# A Minibinder for a Lasso Peptide Biosynthesis B2 Protein

The target was the lasso peptide biosynthesis B2 protein from Gemmatimonadales.

Target sequence: MTRLARFVRLPSPDRGALIEAALALGLSSLLIRTIGFSRIARRLGRHMAEGPTVATPESVADAARVRWAVDTAARVLPWKPVCLPQAIAATLMLNRRDIASILYLGVDPTRALDAHAWVRVGEVTVTGGPVDQRFAVVSTFACPG

Starting binder sequence: DEEEEKKKKKVKKIIKKNKKKIKKLKKNGDVSEEDIFDKAEDMLMKEAKEEGVDLDDEVLMYAPVRLHYLLRKQ

The two are predicted to dock like this:
Amino acid sequence: MTRLARFVRLPSPDRGALIEAALALGLSSLLIRTIGFSRIARRLGRHMAEGPTVATPESVADAARVRWAVDTAARVLPWKPVCLPQAIAATLMLNRRDIASILYLGVDPTRALDAHAWVRVGEVTVTGGPVDQRFAVVSTFACPG
Amino acid sequence: DEEEEKKKKKVKKIIKKNKKKIKKLKKNGDVSEEDIFDKAEDMLMKEAKEEGVDLDDEVLMYAPVRLHYLLRKQ
């Protein structure tokens, strides 16, 4: 079954989320190249602030849809967005849904300080998961939604 | 990929070379901590581009994260 045929057969909310994710990934990639990550992140959330501890079941379900949409779009887009554009795109989608999230930047001190970015809503890892426990968090951005 | 590791090493060297300049940004009372990250990122990316580093998606992720590591560690 072709990707187009599978796309057409998706339920309407999933089709919408996938299109939104593709647009958000494109926008994220453009913004990173034009104004840089630091300015984007600071506008999306508060640097090193504490995030929410509780996510409603409704928010968890929406976060799962965002997770699926961003992951799927990232795999099919021709430029293969990496973890940072994925994190920003997910944060944009979660903000549109009024869902609070936390964007993390981390390094792996055992692997030449390899860089990683991931996003959580409560206990749900929306992008960049599963996170290897070797990654040390160097910055957070609490996005109130 | 060997090419990506070479790019990352160049960025790492640029950060080390400019460590004193970056630290001066932190000491400047006119610049907020968040503006320090913005200015340091701009400086890093400009110098990487001038040294011929191809600013692909992996570099555009690696550079700011590494910069955050340096500035947070002091």
């Amino acid at each position: 079954m072709t990707r187009l045929a599978r796309f057409v057969r998706l339920p309407s909310p999933d089709r919408g989320a996938l299109i939104e994710a593709a647009l958000a990934l494109g926008l994220s990639s453009l913004l990173i190249r034009t104004i840089g990550f630091s300015r984007i992140a600071r506008r999306l959330g508060r640097h090193m602030a504490e995030g929410p501890t509780v996510a409603t079941p409704e928010s968890v379900a929406d976060a799962a849809r965002v997770r699926w949409a961003v992951d799927t779009a990232a795999r099919v887009l021709p430029w293969k967005p990496v973890c940072l554009p994925q994190a920003i795109a997910a944060t944009l989608m979660l903000n549109r849904r009024d869902i609070a999230s936390i964007l993390y930047l981390g390094v792996d001190p055992t692997r030449a300080l390899d860089a990683h970015a991931w996003v959580r809503v409560g206990e749900v890892t929306v992008t960049g998961g599963p996170v290897d426990q070797r990654f040390a968090v160097v910055s957070t951005f609490a996005c109130p939604g | 990929d060997e090419e990506e590791e070479k790019k990352k090493k160049k960025v790492k060297k640029i950060i080390k070379k400019n460590k004193k300049k970056i630290k001066k940004l932190k000491k400047n009372g006119d610049v907020s901590e968040e503006d320090i990250f913005d200015k340091a990122e701009d400086m890093l990316m400009k110098e990487a581009k001038e040294e011929g580093v191809d600013l692909d998606d992996e570099v555009l992720m690696y550079a700011p994260v590494r910069l955050h590591y340096l500035l947070r560690k002091q």

All structures and the effects of all substitutions were inferred from computer predictions, not measured.

## Round 1: V65L and Y69L

I would call V65L with Y69L a predicted loser for binding. The binder's Leu65 kept valine's contacts with target Leu105 and Ala115 and added Gly106 and Val107. Leu69, however, retained only Val138, whereas tyrosine had also reached target Val107 and Leu113. That shorter reach may have outweighed the gain, and the starting design remained the running best.

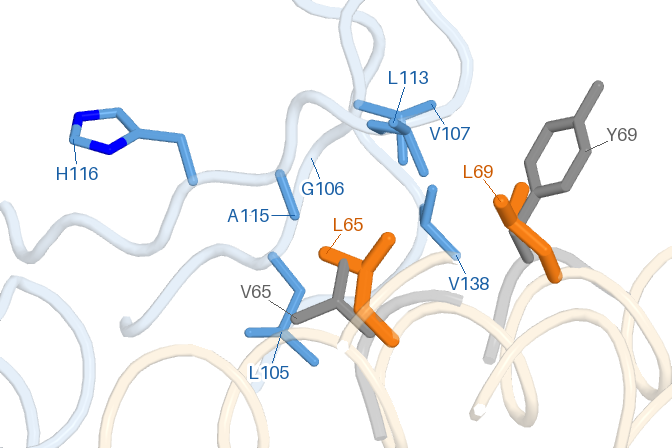
V65L and Y69L near target Leu105, Val107 and Val138, with old side chains gray, new ones orange and target residues blue. Here and below, any dashes link polar atoms that lie close in one sampled model; the text follows the consensus of the predictions, so the two can differ.

## Round 2: D42T and Y62F

With D42T and Y62F made, binding would probably be severely compromised. Neutral threonine lost the binder's salt bridge from position 42 to target Arg39. Binder Tyr62 had only grazed the target, whereas phenylalanine settled against Cys83, Leu84 and Ala115 through Ala117 as the pose shifted. Either the lost charge pair or the repositioning could have been responsible, and neither substitution was kept.

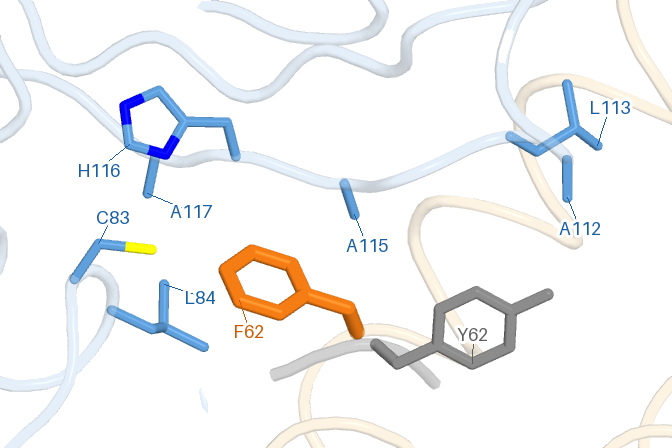
Y62F beside target Cys83, Leu84 and Ala115.

## Round 3: M61Q

M61Q, within the binder's third helix, was predicted to favor binding. Methionine had rested against target Val82, Cys83 and Leu84. Glutamine preserved those contacts and added hydrogen bonds to the backbone of Cys83 and Leu84. Its amide, on a side chain of similar length, apparently satisfied polar groups that methionine had merely covered. This variant became the running best.

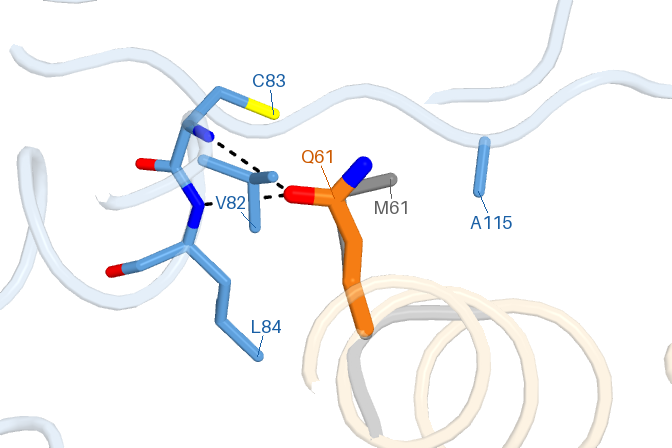
M61Q against target Val82, Cys83 and Leu84.

## Round 4: F37M and R72E

According to the prediction, F37M with R72E made the binder far worse at holding the target. Binder Phe37 had leaned on target His47, but methionine only brushed Ser38. Glu72 lost arginine's contact with target Met48, and the binder's links from Leu55 and Asp57 to target Arg33 also disappeared. With losses so scattered, the cause was unclear; both substitutions were dropped.

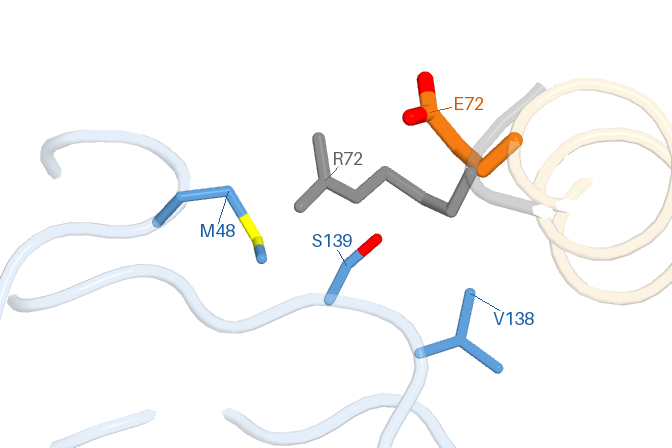
R72E near target Met48, Val138 and Ser139.

## Round 5: D57I and Q61F

D57I and Q61F together greatly weakened modelled binding. The binder's Ile57 still touched target Val82 but could not replace aspartate's salt bridge to Arg33. Phe61 spread toward target Ala115, His116 and Ala117 while giving up glutamine's backbone hydrogen bonds. The added hydrophobic surface seemed a poor exchange for these polar interactions, and the running best stood.

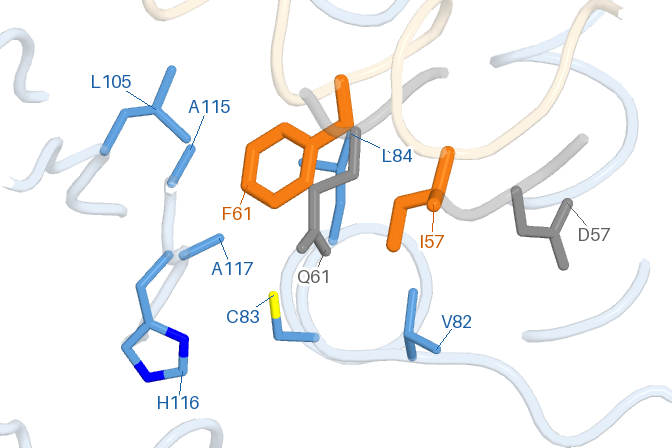
Q61F and D57I around target Val82, Cys83, Leu84 and His116.

## Round 6: F37L and L60A

I would call F37L with L60A a heavy loser in predicted binding. The binder's Leu37 met target Ser38 and Phe141 instead of His47. Ala60 was evidently too short to reach target Ile32 and Arg33 as leucine had, and neighboring binder residues also lost their hold on Arg33. The pair was discarded.

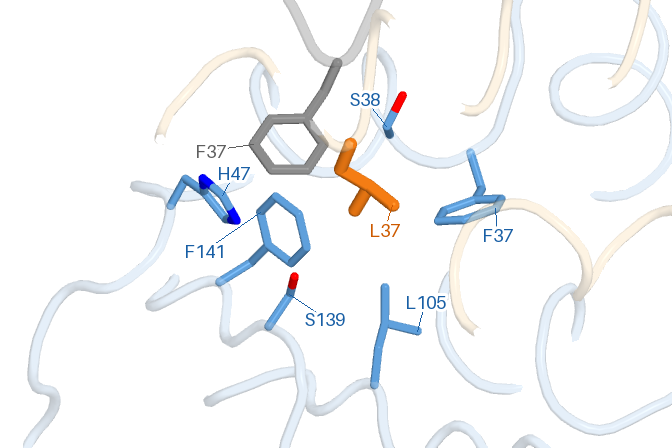
F37L among target Ser38, His47 and Phe141.

## Round 7: D38E and Y69I

With D38E and Y69I in place, binding would probably be improved. Binder Asp38 had formed a salt bridge with target Arg42; glutamate, one methylene longer, paired with both Arg39 and Arg42 and touched Ser38. Ile69 lost tyrosine's contact with target Leu113 but, unlike the earlier leucine, kept both Val107 and Val138. Binder Glu33 also gained a hydrogen bond to target His47. Better charge pairing was a plausible explanation, though neither substitution was tested alone. Both entered the running best.

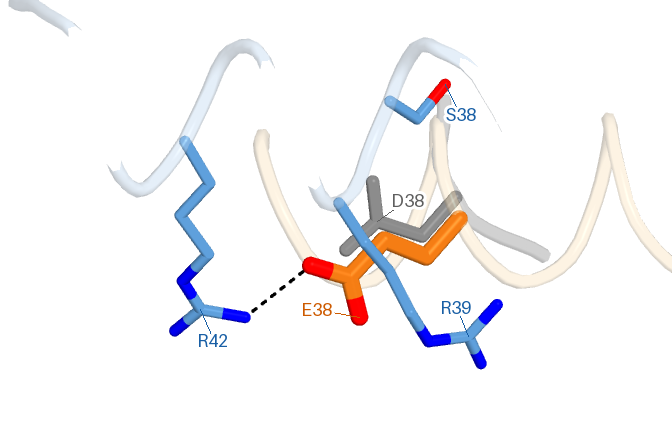
D38E facing target Ser38, Arg39 and Arg42.

## Round 8: E41V and P64K

E41V and P64K, both in the binding region, strongly disfavored predicted binding, leaving no reliable model of the complex. Binder Glu41 had hydrogen-bonded to the target's Ser38 side chain and the backbone of Phe37 and Ser38, which valine's side chain cannot do. Lysine put a long, charged group where compact binder Pro64 had met target Phe37. Either change could have sufficed, and neither was retained.

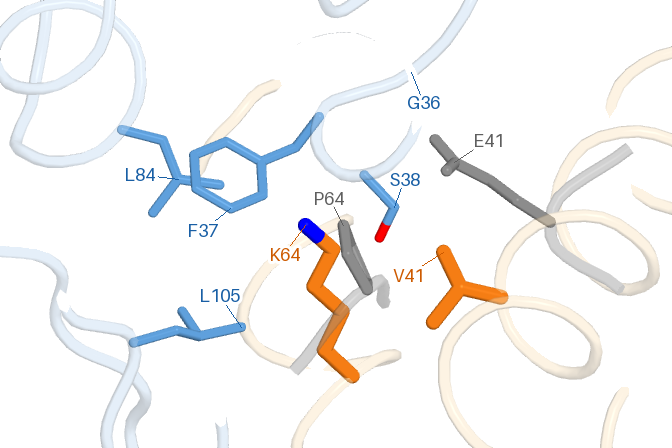
E41V and P64K near target Gly36, Phe37, Ser38 and Leu84.

## Round 9: K12L

According to the prediction, K12L left the binder about as good at holding the target as before. Binder Lys12 had only skimmed target Ala112, and leucine made no lasting contact. The position appeared too peripheral to matter much, and lysine stayed.

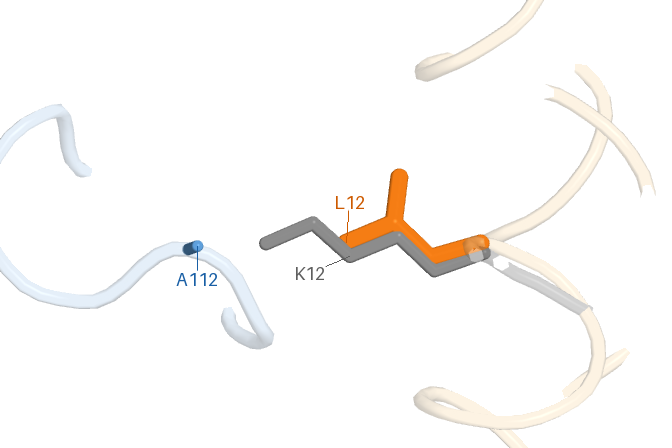
K12L near target Ala112.

## Round 10: D57Q and I69K

D57Q with I69K strengthened computed binding. The binder's Gln57 surrendered the salt bridge to target Arg33 but hydrogen-bonded to the backbone of Trp79, Lys80 and Val82 and lay against Pro81. Unlike aspartate, glutamine can donate hydrogen bonds, which may have suited this loop. Lys69 maintained isoleucine's contacts with target Val107 and Val138, presumably through its hydrocarbon stem. Their separate contributions were unresolved, and both joined the running best.

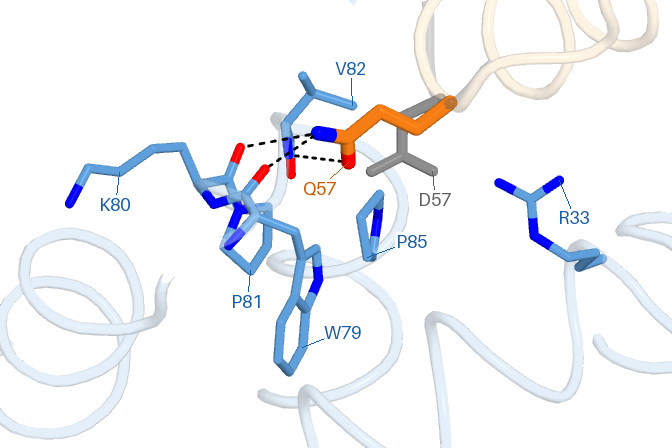
D57Q between target Arg33 and the loop from Trp79 to Val82.

## Round 11: E34D and V65W

I would call E34D with V65W a major predicted loser, with no dependable binding arrangement found. Binder Glu34 had touched target Arg42, and Val65 had fitted against target Leu105 and Ala115. Tryptophan may have been too bulky for that space, although the shortened acid could also have contributed. The running best was unchanged.

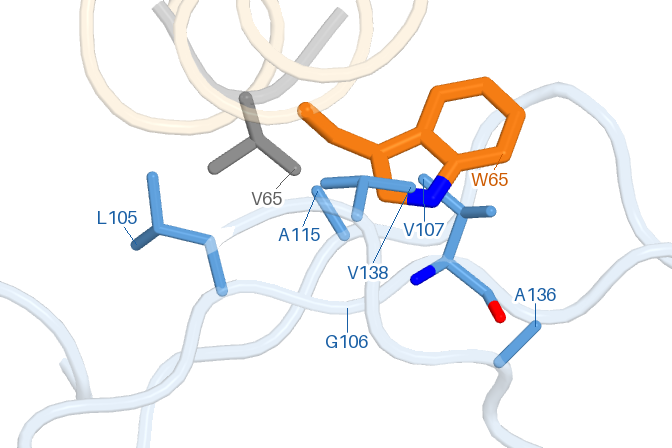
V65W, overlaid on the earlier design's pose, beside target Leu105, Val107 and Ala115.

## Round 12: R66K

With R66K made, binding would probably be almost untouched. Both residues at this binder position hydrogen-bonded to the backbone of target Ala112, suggesting that either long, basic donor would serve. Arginine was retained.

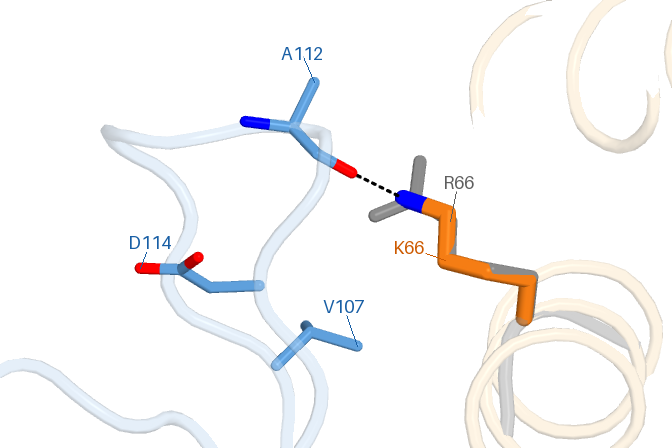
R66K near target Ala112 and Asp114.

## Round 13: E38Q and R72Q

Within the binding region, E38Q and R72Q were predicted to disfavor binding sharply. The binder's Gln38 still hydrogen-bonded to target Arg42 but, being uncharged, lost the salt bridges to Arg39 and Arg42. Gln72 loosened arginine's contact with target Val138. The missing negative charge was a likely culprit, though not an isolated one, and the pair was set aside.

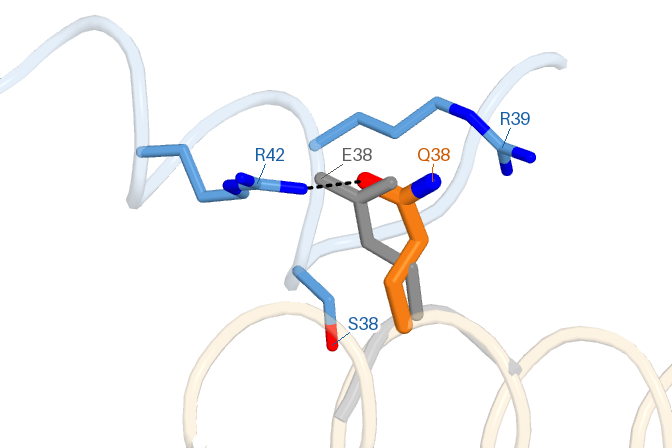
E38Q opposite target Arg39 and Arg42.

## Round 14: E38D and Q57W

According to the prediction, E38D with Q57W made the binder much worse at holding the target. The binder's Asp38 kept the salt bridges to target Arg39 and Arg42 but lost contact with Ser38. Trp57 abandoned glutamine's backbone hydrogen bonds and lodged among target Ser29, Ile32, Arg33, Trp79 and Pro85. Binder Leu60 lost its contact with Ile32, perhaps crowded out by the ring. Neither substitution was carried forward.

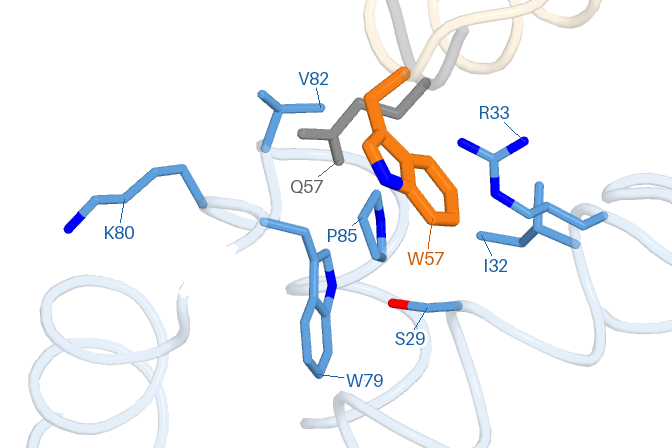
Q57W among target Ile32, Arg33, Trp79 and Pro85.

## Round 15: L60I and Y62K

L60I and Y62K drastically weakened predicted binding, and the binder could not be placed with confidence. Its Leu60 had nestled against target Ile32 and Arg33, and its Tyr62 against Leu113. Isoleucine's branch near the backbone might have spoiled the first fit, or lysine's charge the second. Both were dropped.

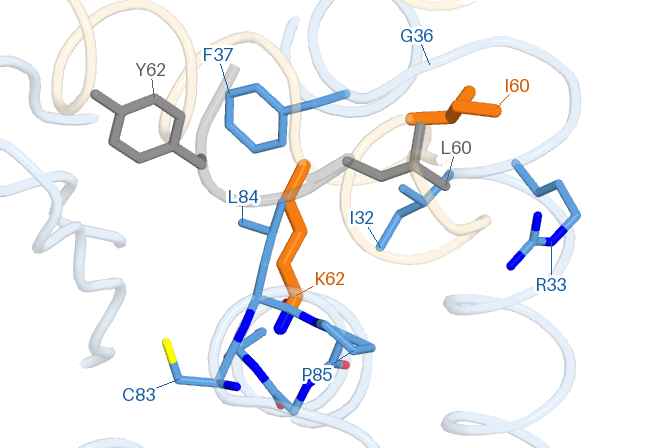
Y62K and L60I, overlaid on the earlier design's pose, near target Ile32, Arg33 and Leu84.

## Round 16: L60E

I would call L60E a severe loser for predicted binding; it too produced no trustworthy complex. Although target Arg33 offered a nearby positive charge, glutamate could not stand in for the binder's leucine against Ile32 and Arg33. This single substitution suggested that the site needed hydrophobic contact, consistent with the earlier variant that shortened it to alanine. Leucine stayed.

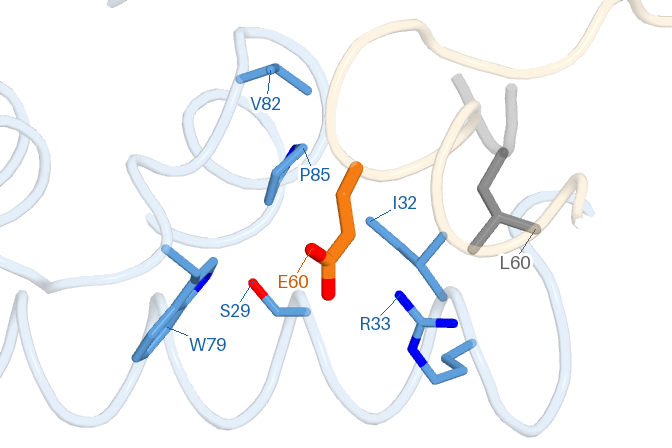
L60E, overlaid on the earlier design's pose, beside target Ile32, Arg33 and Trp79.

## Round 17: D35R and R72I

With D35R and R72I made, binding would probably be little changed. The binder's Arg35 lost aspartate's salt bridge to target Arg42, while Ile72 touched target His47 instead of Val138. Either both positions were tolerant or their effects cancelled. The running best was kept.

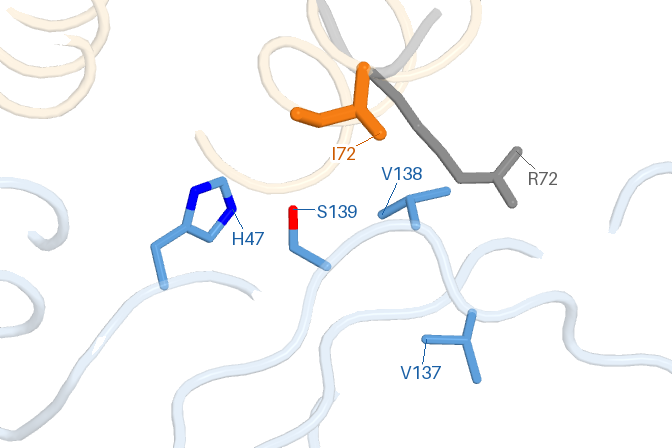
R72I near target His47 and Val138.

## What the target wants

The best design came from round 10. It differed from the start by D38E, D57Q, M61Q and Y69K and had far better predicted binding, with a confidently modelled interface.

Final binder sequence: DEEEEKKKKKVKKIIKKNKKKIKKLKKNGDVSEEDIFEKAEDMLMKEAKEEGVDLDQEVLQYAPVRLHKLLRKQ

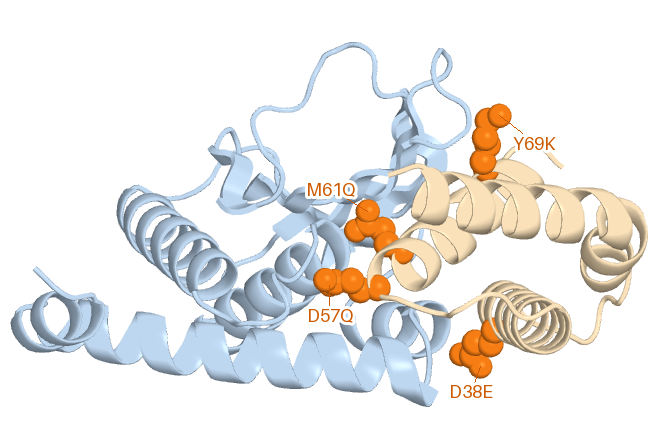
The final complex, with the target pale blue, the binder pale orange and side chains that differ from the start as orange spheres.

On the binder's second helix, the predictions favored acids: Glu38 and Asp42 facing target Arg39 and Arg42, and Glu41 meeting the backbone of target Phe37 and Ser38. Binder Phe37 was best left against target His47.

On the third helix, they favored glutamines at 57 and 61 to hydrogen-bond with the target backbone between Trp79 and Leu84. They also favored modestly sized nonpolar residues: Leu60 against target Ile32, Pro64 against target Phe37, and Val65 against target Leu105 and Ala115. Binder His68, never varied, hydrogen-bonded to target Ser139, while position 69 accepted several side chains that reached both Val107 and Val138. Positions 12 and 66 tolerated the replacements tried.

The predictions argued most directly against an acid at binder position 60. From paired substitutions, and so less certainly, they also argued against neutralizing the acids at 38, 41 and 42, replacing Tyr62, or placing large aromatic rings at 57, 61 or 65.